# A nanobody against sporulation initiation phosphotransferase F

The surface covered by the binder consists of a helix near the target's amino terminus, the loop leading into it, and a second patch from much later in the chain. Exposed hydrophobic side chains lie here among charged ones. The target is sporulation initiation phosphotransferase F from the Rhizobium/Agrobacterium group, possibly a single domain of it, and the binder is a nanobody.

Target sequence: MHEAGLTVLVVEDEPIIRFTLTDVLEEAGYTVLEASNVLEAVAIIGKVHTISAVVTDIDMPGGLSGIDLVHMLDTCQQHISVIVTSGGHAPDTLHLPADARFFSKPYHFDDIFFALRAGFAAKAKSASRKRLSRSGG

Starting nanobody: QVQLQESGGGLVQPGGSLRLSCAASGSSISIYVMGWYRQAPGKQRELVAAIVSTGRAGYADSVKGRFTISRDNAKNTVYLQMNSLKPEDTAVYYCTALSLGRQLSYWGQGTQVTVSS

Structure prediction before any mutation:
């Protein structure tokens, strides 16, 4: 699977931050979908089955937080690589799934690119092992 | 740490043009994502245009093809060229500077743009 053309969902309530992440990721060759809150994100995930990664801010206001989204993905969509960003405090208070990658703001876009590539590589290895297991039939 | 002051607003006829300026002091704009928001009476504030530090720009659908954001790092100034103005562009326009580092947005005081026949 080529990293170019892979689909990333950006979930961010602040429009200028969402614009910036989308612009940088599209420049890097990703197809980017945007959501401004968790409910929009869930709707997109239910409709678009080709999403390979989610980059979500967890400090969003509303009834559902980005942490709720992360746990749903860990439970129901384990093929999706998850990157979490927060301007708030320490990840250990958030009870994140072990394979979610976390970055405190400030972060550099290179950190997001590295995390995306690492997450795609990890998911590709898991998929290959499953295919080998099934072919033994 | 950056202070932003907008200018260039005013009253203009439909189809006319205005150029907004945002002069920055206290810090170089070269390290920020710069943007323009607007707020019309009774509406929520909306992002109009943004420009990243490398010069790539983005626009709200409602203004694409009519508005151009630019930055002049040497003058520490950001511009919004507004052409083919419509009554629905009437709003207070705010300049913003975003530091992704601390998720801090700095805001100017705003400049009124009124598009009326």
């Amino acid at each position: 699977m080529h990293e170019a053309g892979l689909t990333v969902l950006v979930v961010e309530d602040e429009p200028i931050i969402r614009f910036t992440l989308t612009d940088v990721l599209e420049e890097a060759g990703y197809t980017v979908l945007e959501a401004s809150n968790v409910l929009e994100a869930v709707a997109i995930i239910g409709k678009v089955h080709t999403i390979s990664a989610v980059v979500t801010d967890i400090d969003m206001p509303g009834g559902l937080s980005g942490i709720d989204l992360v746990h749903m993905l860990d439970t129901c969509q384990q093929h999706i690589s998850v990157i979490v960003t927060s301007g708030g405090h320490a990840p250990d208070t958030l009870h994140l799934p072990a394979d979610a990658r976390f970055f405190s703001k400030p972060y550099h876009f290179d950190d997001i690119f590295f995390a995306l590539r690492a997450g795609f590589a990890a998911k590709a290895k898991s998929a290959s092992r499953k295919r080998l297991s099934r072919s033994g039939g | 740490q950056v202070q932003l002051q907008e200018s260039g607003g005013g009253l203009v006829q439909p189809g006319g043009s205005l150029r907004l300026s945002c002069a920055a002091s206290g810090s170089s704009i070269s390290i920020y994502v710069m943007g323009w928001y607007r707020q019309a009476p009774g509406k929520q504030r909306e992002l109009v245009a943004a420009i990243v530090s490398t010069g790539r720009a983005g626009y709200a659908d409602s203004v694409k093809g009519r508005f151009t954001i630019s930055r002049d790092n040497a003058k520490n100034t950001v511009y919004l060229q507004m052409n083919s103005l419509k009554p629905e562009d009437t709003a207070v326009y705010y300049c913003t500077a975003l530091s992704l580092g601390r998720q801090l947005s700095y805001w100017g005081q705003g400049t009124q743009v009124t598009v009326s026949s």

Every structure and effect described here is a computed prediction, and binding was never measured. Residues are numbered sequentially along each chain, without an antibody numbering scheme. Each step mutates the working design, the best found up to that point, and is judged against it.

At the outset, the nanobody's binding loops (CDR1, CDR2 and CDR3) meet the target's helix and, through CDR3, its Lys105 and Phe109. From the nanobody's framework, Tyr37 hydrogen-bonds to target Glu14 and Leu47 rests against target Pro15.

## 1. Positions 56 and 96

The first step changes arginine 56 to serine in CDR2 and threonine 96 to isoleucine in CDR3. Arg56 forms salt bridges with target Asp23 and Glu27, while Thr96 only grazes target Ile16. The pair is predicted to be harmful, and the variant cannot be placed reliably on the target. Lost charge pairing is a plausible cause, though the two mutations cannot be separated.

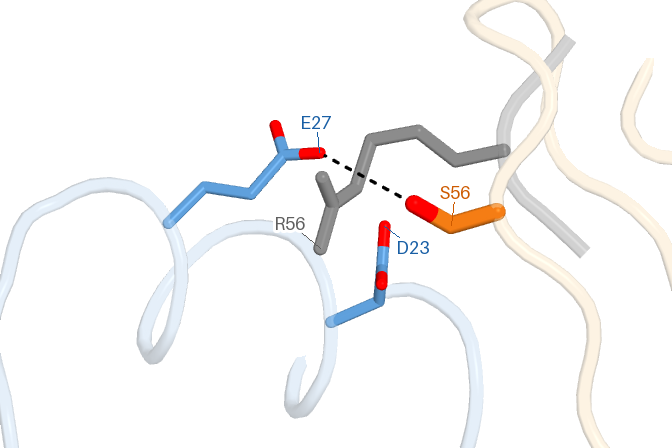
Arginine 56 to serine near Asp23 and Glu27, with the old side chain gray, the new one orange and target residues blue, as in all close-ups. Dashes in these pictures mark polar contacts in a single prediction; some don't hold up in repeat predictions, and the text doesn't count them.

## 2. Positions 58 and 98

Glycine 58 to tyrosine in CDR2 is combined with leucine 98 to isoleucine in CDR3. Gly58 lies at the edge of target Phe19, and Leu98 rests on target Ile16 and Ile17. The combination is computed to be unfavorable. With the binding geometry uncertain, either the added bulk at 58 or the altered branching at 98 could be responsible.

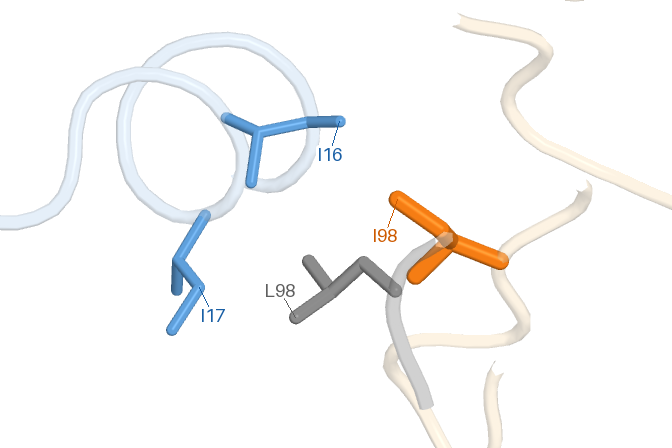
Leucine 98 to isoleucine beside target Ile16 and Ile17.

## 3. Position 58

Mutating glycine 58 to proline alters the same marginal contact with target Phe19. The result is a predicted loss, with no dependable model of the complex. Proline restricts the backbone and removes its amide hydrogen, which this part of CDR2 may not tolerate.

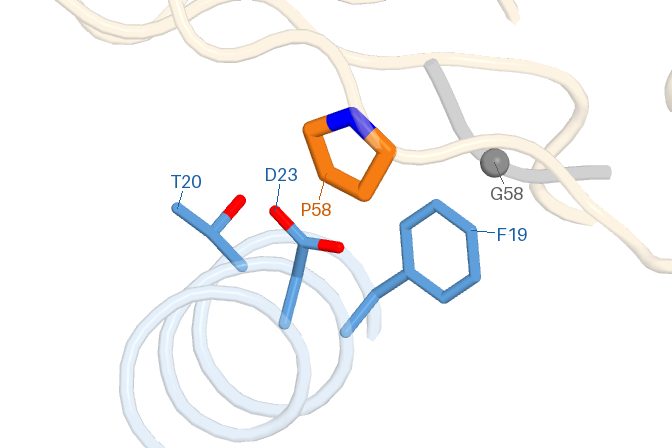
Glycine 58 to proline, with target Phe19, Thr20 and Asp23.

## 4. Position 56

Here arginine 56 to asparagine alone replaces the partner of target Asp23 and Glu27. The mutation is predicted to destabilize the complex. Although the new contacts are unresolved, a short, neutral amide cannot form salt bridges, which suggests that arginine's charge and reach matter.

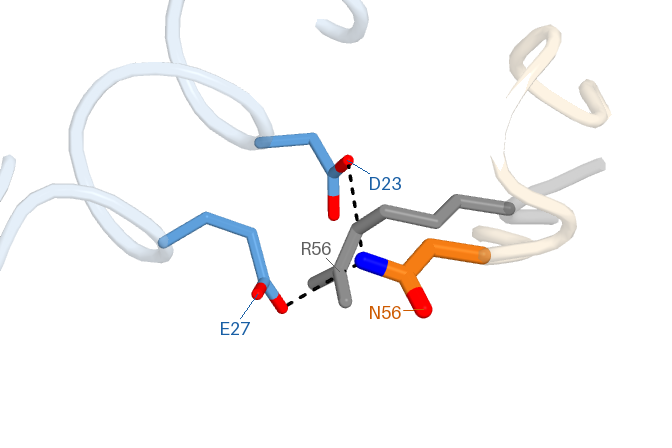
Arginine 56 to asparagine near target Asp23 and Glu27.

## 5. Positions 56 and 98

Arginine 56 to threonine accompanies leucine 98 to glycine, altering the residues that meet target Asp23 and Glu27 and target Ile16 and Ile17, respectively. Together they are predicted to be harmful, and no trustworthy arrangement emerges. Both a charge and a hydrophobic side chain disappear, so neither can be singled out.

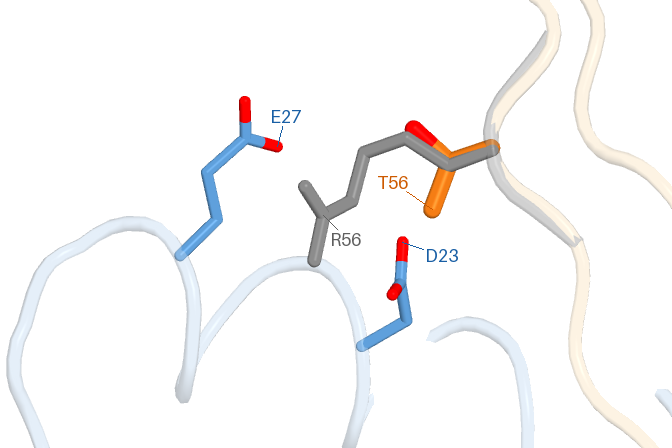
Arginine 56 to threonine near target Asp23 and Glu27, with the variant superimposed on the working design's pose.

## 6. Position 35

In CDR1, glycine 35 to alanine adds a methyl group to a residue that just brushes target Ile16. This is computed to be unfavorable. The variant's placement is uncertain, but there may be too little room here even for so small an addition.

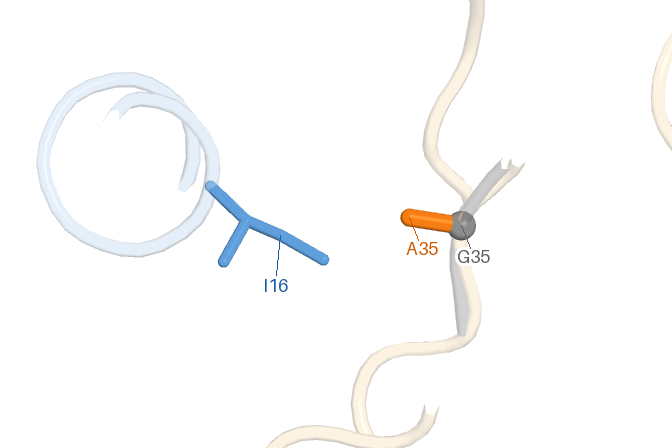
Glycine 35 to alanine near target Ile16, overlaid on the working design's pose.

## 7. Position 50

Alanine 50 to phenylalanine enlarges a CDR2 residue that sits against target Phe19. A predicted loss follows, without a credible bound structure. Aromatic rings often pair well, but a second ring probably crowds a space that alanine already fills.

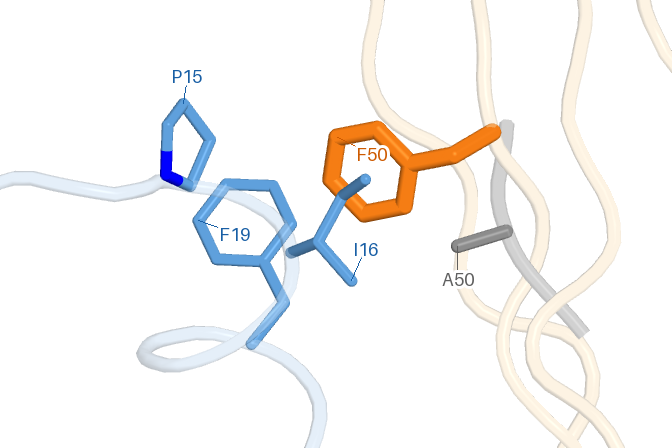
Alanine 50 to phenylalanine among target Pro15, Ile16 and Phe19.

## 8. Position 98

Leucine 98 to methionine puts a flexible, unbranched chain in place of the one touching target Ile16 and Ile17. It is predicted to destabilize the complex, and its contacts cannot be assigned. Since methionine is also hydrophobic, shape seems to count at this site.

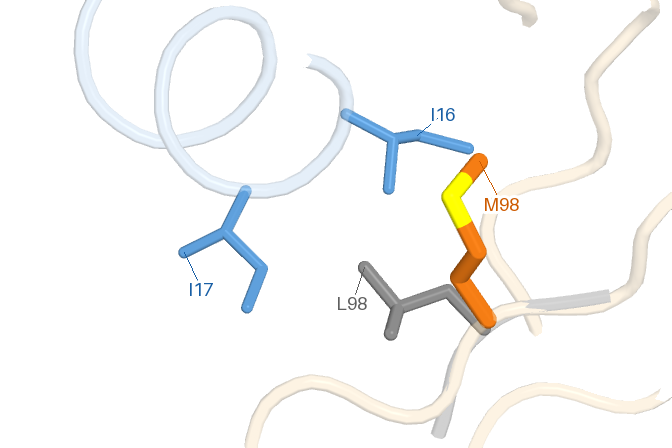
Leucine 98 to methionine beside target Ile16 and Ile17, overlaid on the working design's pose.

## 9. Position 98

With leucine 98 to glutamate, the residue facing target Ile16 and Ile17 becomes acidic. The mutation is predicted to be harmful and leaves the docking in doubt. A carboxylate against these side chains would probably shed water without gaining a polar partner.

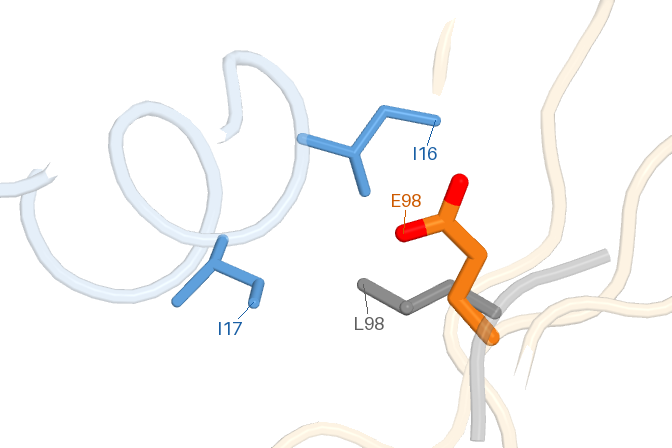
Leucine 98 to glutamate beside target Ile16 and Ile17.

## 10. Position 52

Valine 52 to isoleucine extends a CDR2 side chain that leans on target Phe19. The change is predicted to be harmless, bringing neither clear gain nor clear loss. Similar chemistry may explain this, although the variant's position on the target is too uncertain to confirm that the contact survives. Valine stays.

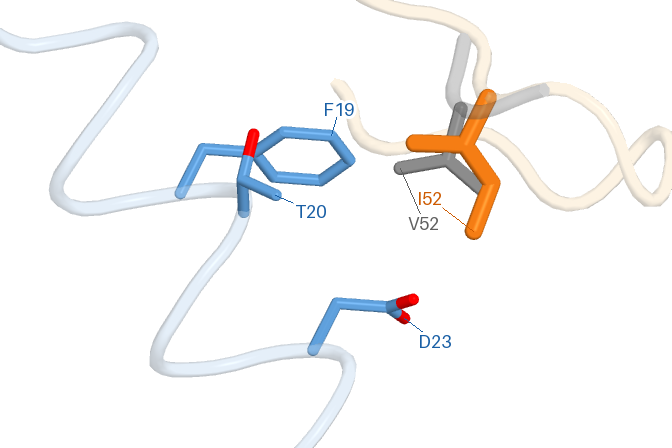
Valine 52 to isoleucine near target Phe19, Thr20 and Asp23, overlaid on the working design's pose.

## 11. Position 98

Leucine 98 to isoleucine is now made alone, at the contact with target Ile16 and Ile17. It is computed to be unfavorable, with no reliable complex to inspect. Moving the branch toward the backbone may spoil the fit, and this mutation could by itself account for the outcome of step 2.

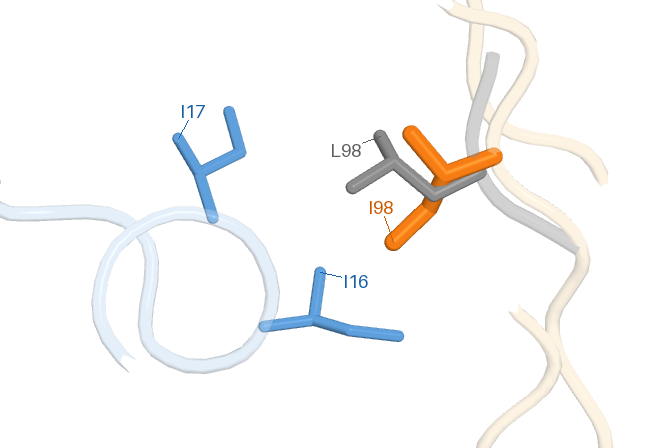
Leucine 98 to isoleucine beside target Ile16 and Ile17, overlaid on the working design's pose.

## 12. Position 98

Leucine 98 to tyrosine presents an aromatic ring where leucine meets target Ile16 and Ile17. The outcome is a large predicted gain, and this variant becomes the working design.

Tyr98 keeps both isoleucine contacts and reaches target Thr20. Elsewhere, binder Val33 gains target Phe19, and binder Tyr37 and Leu47 gain Ile16, while binder Arg56 and Gln103 lose their packing against Asp23 and Lys105, respectively. The broad, rigid ring probably covers the helix better than the aliphatic chains do, helping the surrounding interface settle.

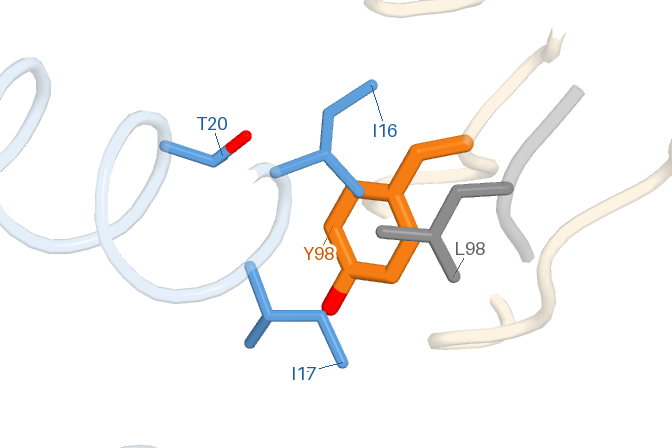
Leucine 98 to tyrosine, with target Ile16, Ile17 and Thr20.

## 13. Position 105

In the binder's CDR3, serine 105 to alanine removes the hydroxyl from a residue in glancing contact with target Ile16. This is predicted to be harmful. Ala105 makes no persistent contact with the target, but so small a difference hardly explains the result; the hydroxyl might instead support the loop's shape.

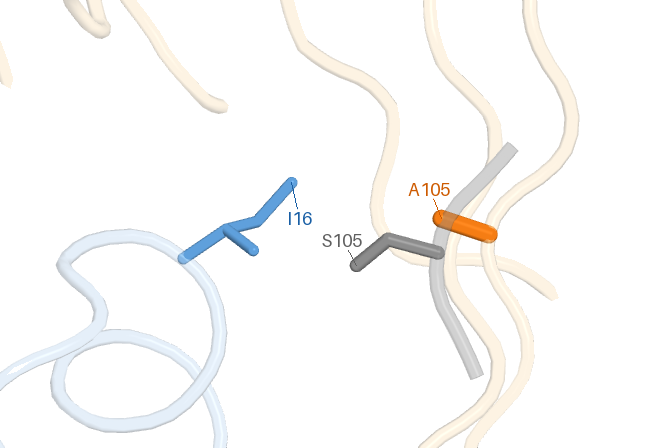
Serine 105 to alanine near target Ile16.

## 14. Positions 33 and 50

Valine 33 to leucine in CDR1 is paired with alanine 50 to serine in CDR2. Val33 touches target Ile16, Phe19 and Thr20, and Ala50 touches Phe19. The pair is predicted to destabilize the complex severely, and no convincing binding mode remains. Crowding at 33, new polarity at 50, or both could be at fault.

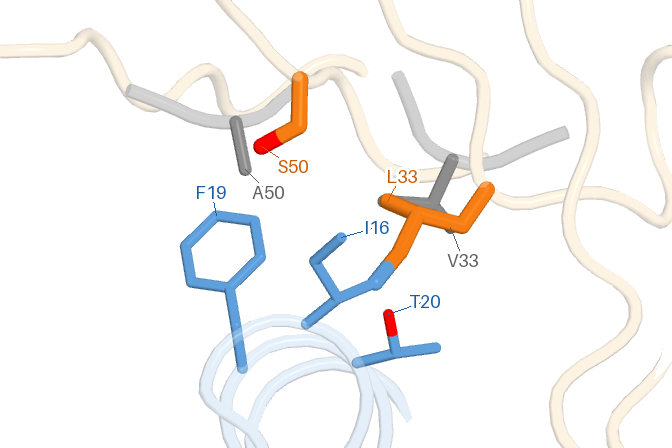
Valine 33 to leucine and alanine 50 to serine, with target Ile16, Phe19 and Thr20.

## 15. Positions 58 and 101

Glycine 58 to isoleucine in CDR2 comes with glycine 101 to serine in CDR3. The glycines lie at the fringes of target Phe19 and Pro106, respectively. The combination is predicted to be helpful, and both mutations enter the working design.

Ile58 now sits against Phe19, while Ser101 only skims Pro106 and Tyr107. Binder Arg45 gains a salt bridge to target Glu14, and binder Ala50 reaches Ile16; contacts from binder Leu47 to Ile16 and from Gln103 to Pro106 lapse. Isoleucine may cover Phe19 without proline's constraint or tyrosine's bulk, but neither mutation is tested alone, so the gain belongs to the pair.

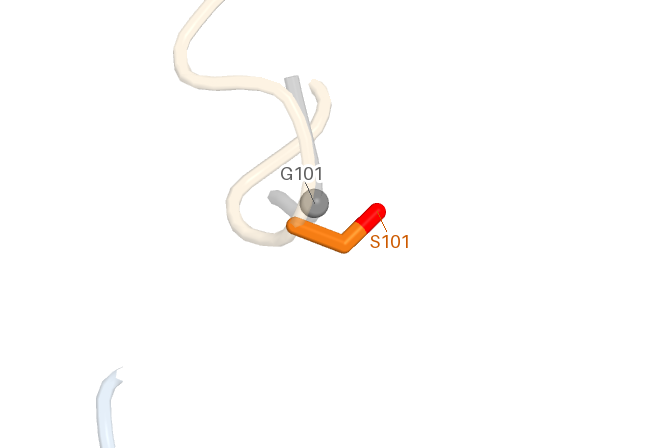
Glycine 101 to serine, with no target residue near enough to be drawn.

## 16. Position 33

Valine 33 to histidine places a polar ring at the contact with target Ile16, Phe19 and Thr20. It is computed to be strongly unfavorable. His33 retains only Thr20, although binder Gln103 regains target Pro106. The ring is probably too bulky to fit against the helix as valine does.

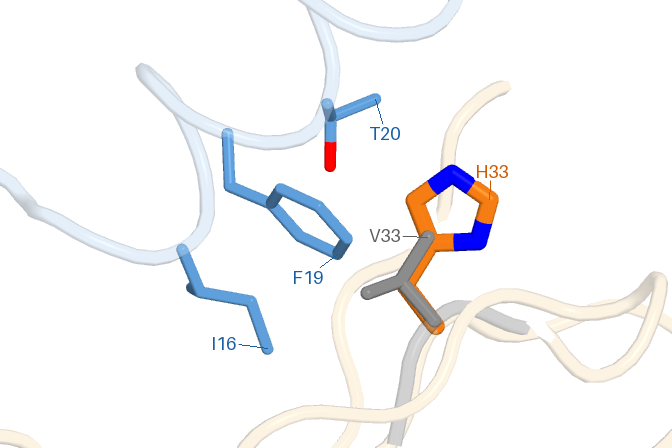
Valine 33 to histidine facing target Ile16, Phe19 and Thr20.

## 17. Position 98

Tyrosine 98 to asparagine exchanges the ring spanning target Ile16, Ile17 and Thr20 for a small amide. The predicted loss is large, and the binder's placement becomes unreliable. This agrees with a site that prefers broad coverage of its largely nonpolar surface.

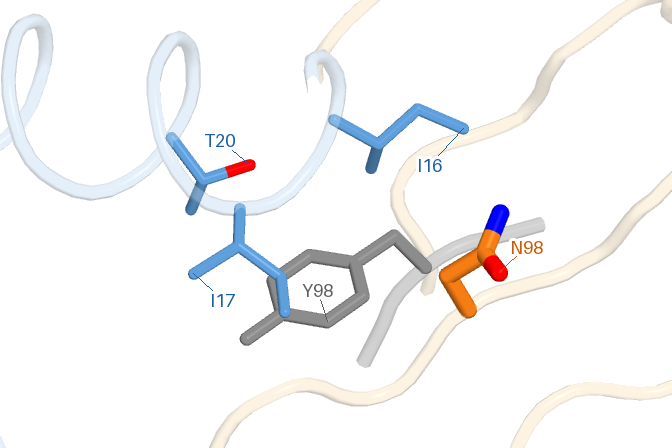
Tyrosine 98 to asparagine, with target Ile16, Ile17 and Thr20.

## 18. Position 33

Valine 33 to threonine swaps a methyl for a hydroxyl in the side chain touching target Ile16, Phe19 and Thr20. The mutation is predicted to stabilize the complex and is carried forward. Thr33 gives up Phe19, keeps Ile16 and hydrogen-bonds to Thr20. Unlike leucine or histidine, threonine preserves valine's compact shape, which probably lets it add a polar bond without crowding.

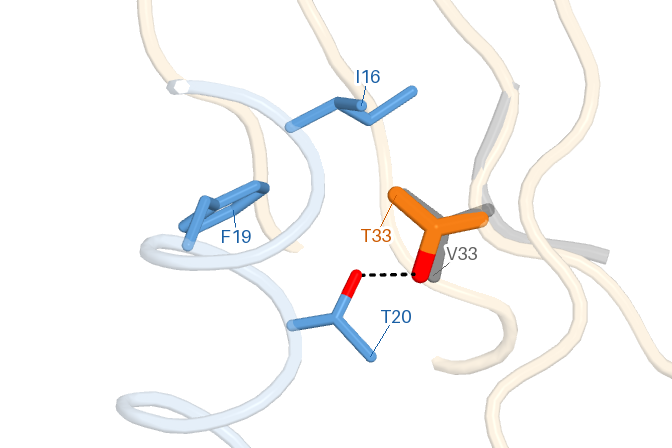
Valine 33 to threonine facing target Ile16, Phe19 and Thr20.

## The final design and the target's preferences

The best design overall carries Thr33, Ile58, Tyr98 and Ser101. It is computed to be far more favorable than the starting nanobody, and its interface is modelled with confidence.

Final nanobody: QVQLQESGGGLVQPGGSLRLSCAASGSSISIYTMGWYRQAPGKQRELVAAIVSTGRAIYADSVKGRFTISRDNAKNTVYLQMNSLKPEDTAVYYCTAYSLSRQLSYWGQGTQVTVSS

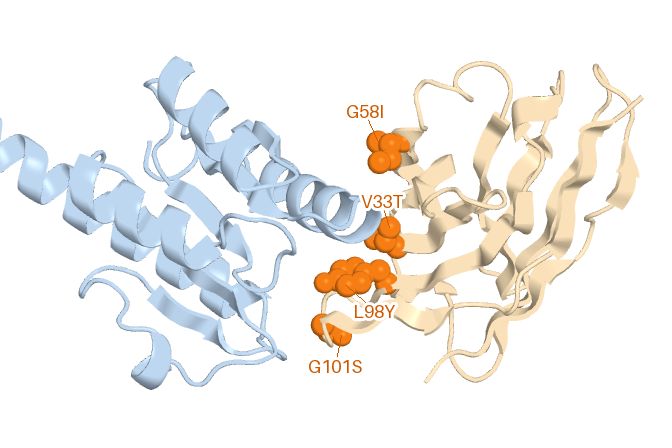
The final complex, with the target pale blue, the binder pale orange and side chains that differ from the start as orange spheres.

The predictions favor close coverage of the target's helix. Binder position 98 does best with tyrosine across Ile16, Ile17 and Thr20, and position 33 with a compact threonine that touches Ile16 and bonds to Thr20. Target Phe19 is surrounded by small or medium nonpolar side chains: binder Ala50, Val52 and Ile58, the last supported only jointly with Ser101.

Around this core, the models favor keeping binder Arg56, whose salt bridges in the final complex go to target Asp23 and Glu26. Other contacts are modelled but untested by mutation. Binder Arg45 and Tyr37 engage target Glu14, and Tyr37 also bonds to the backbone of Ile16. Binder Leu47 covers Pro15, Leu100 meets Thr20, Val24 and Phe109, and Gln103 lies against Lys105 and bonds to the backbone of Tyr107.

The predictions argue against short, neutral residues at binder position 56, added bulk at 33, 35 or 50, proline at 58 and alanine at 105. At 98, they disfavor small or acidic residues and aliphatic substitutes for the aromatic ring.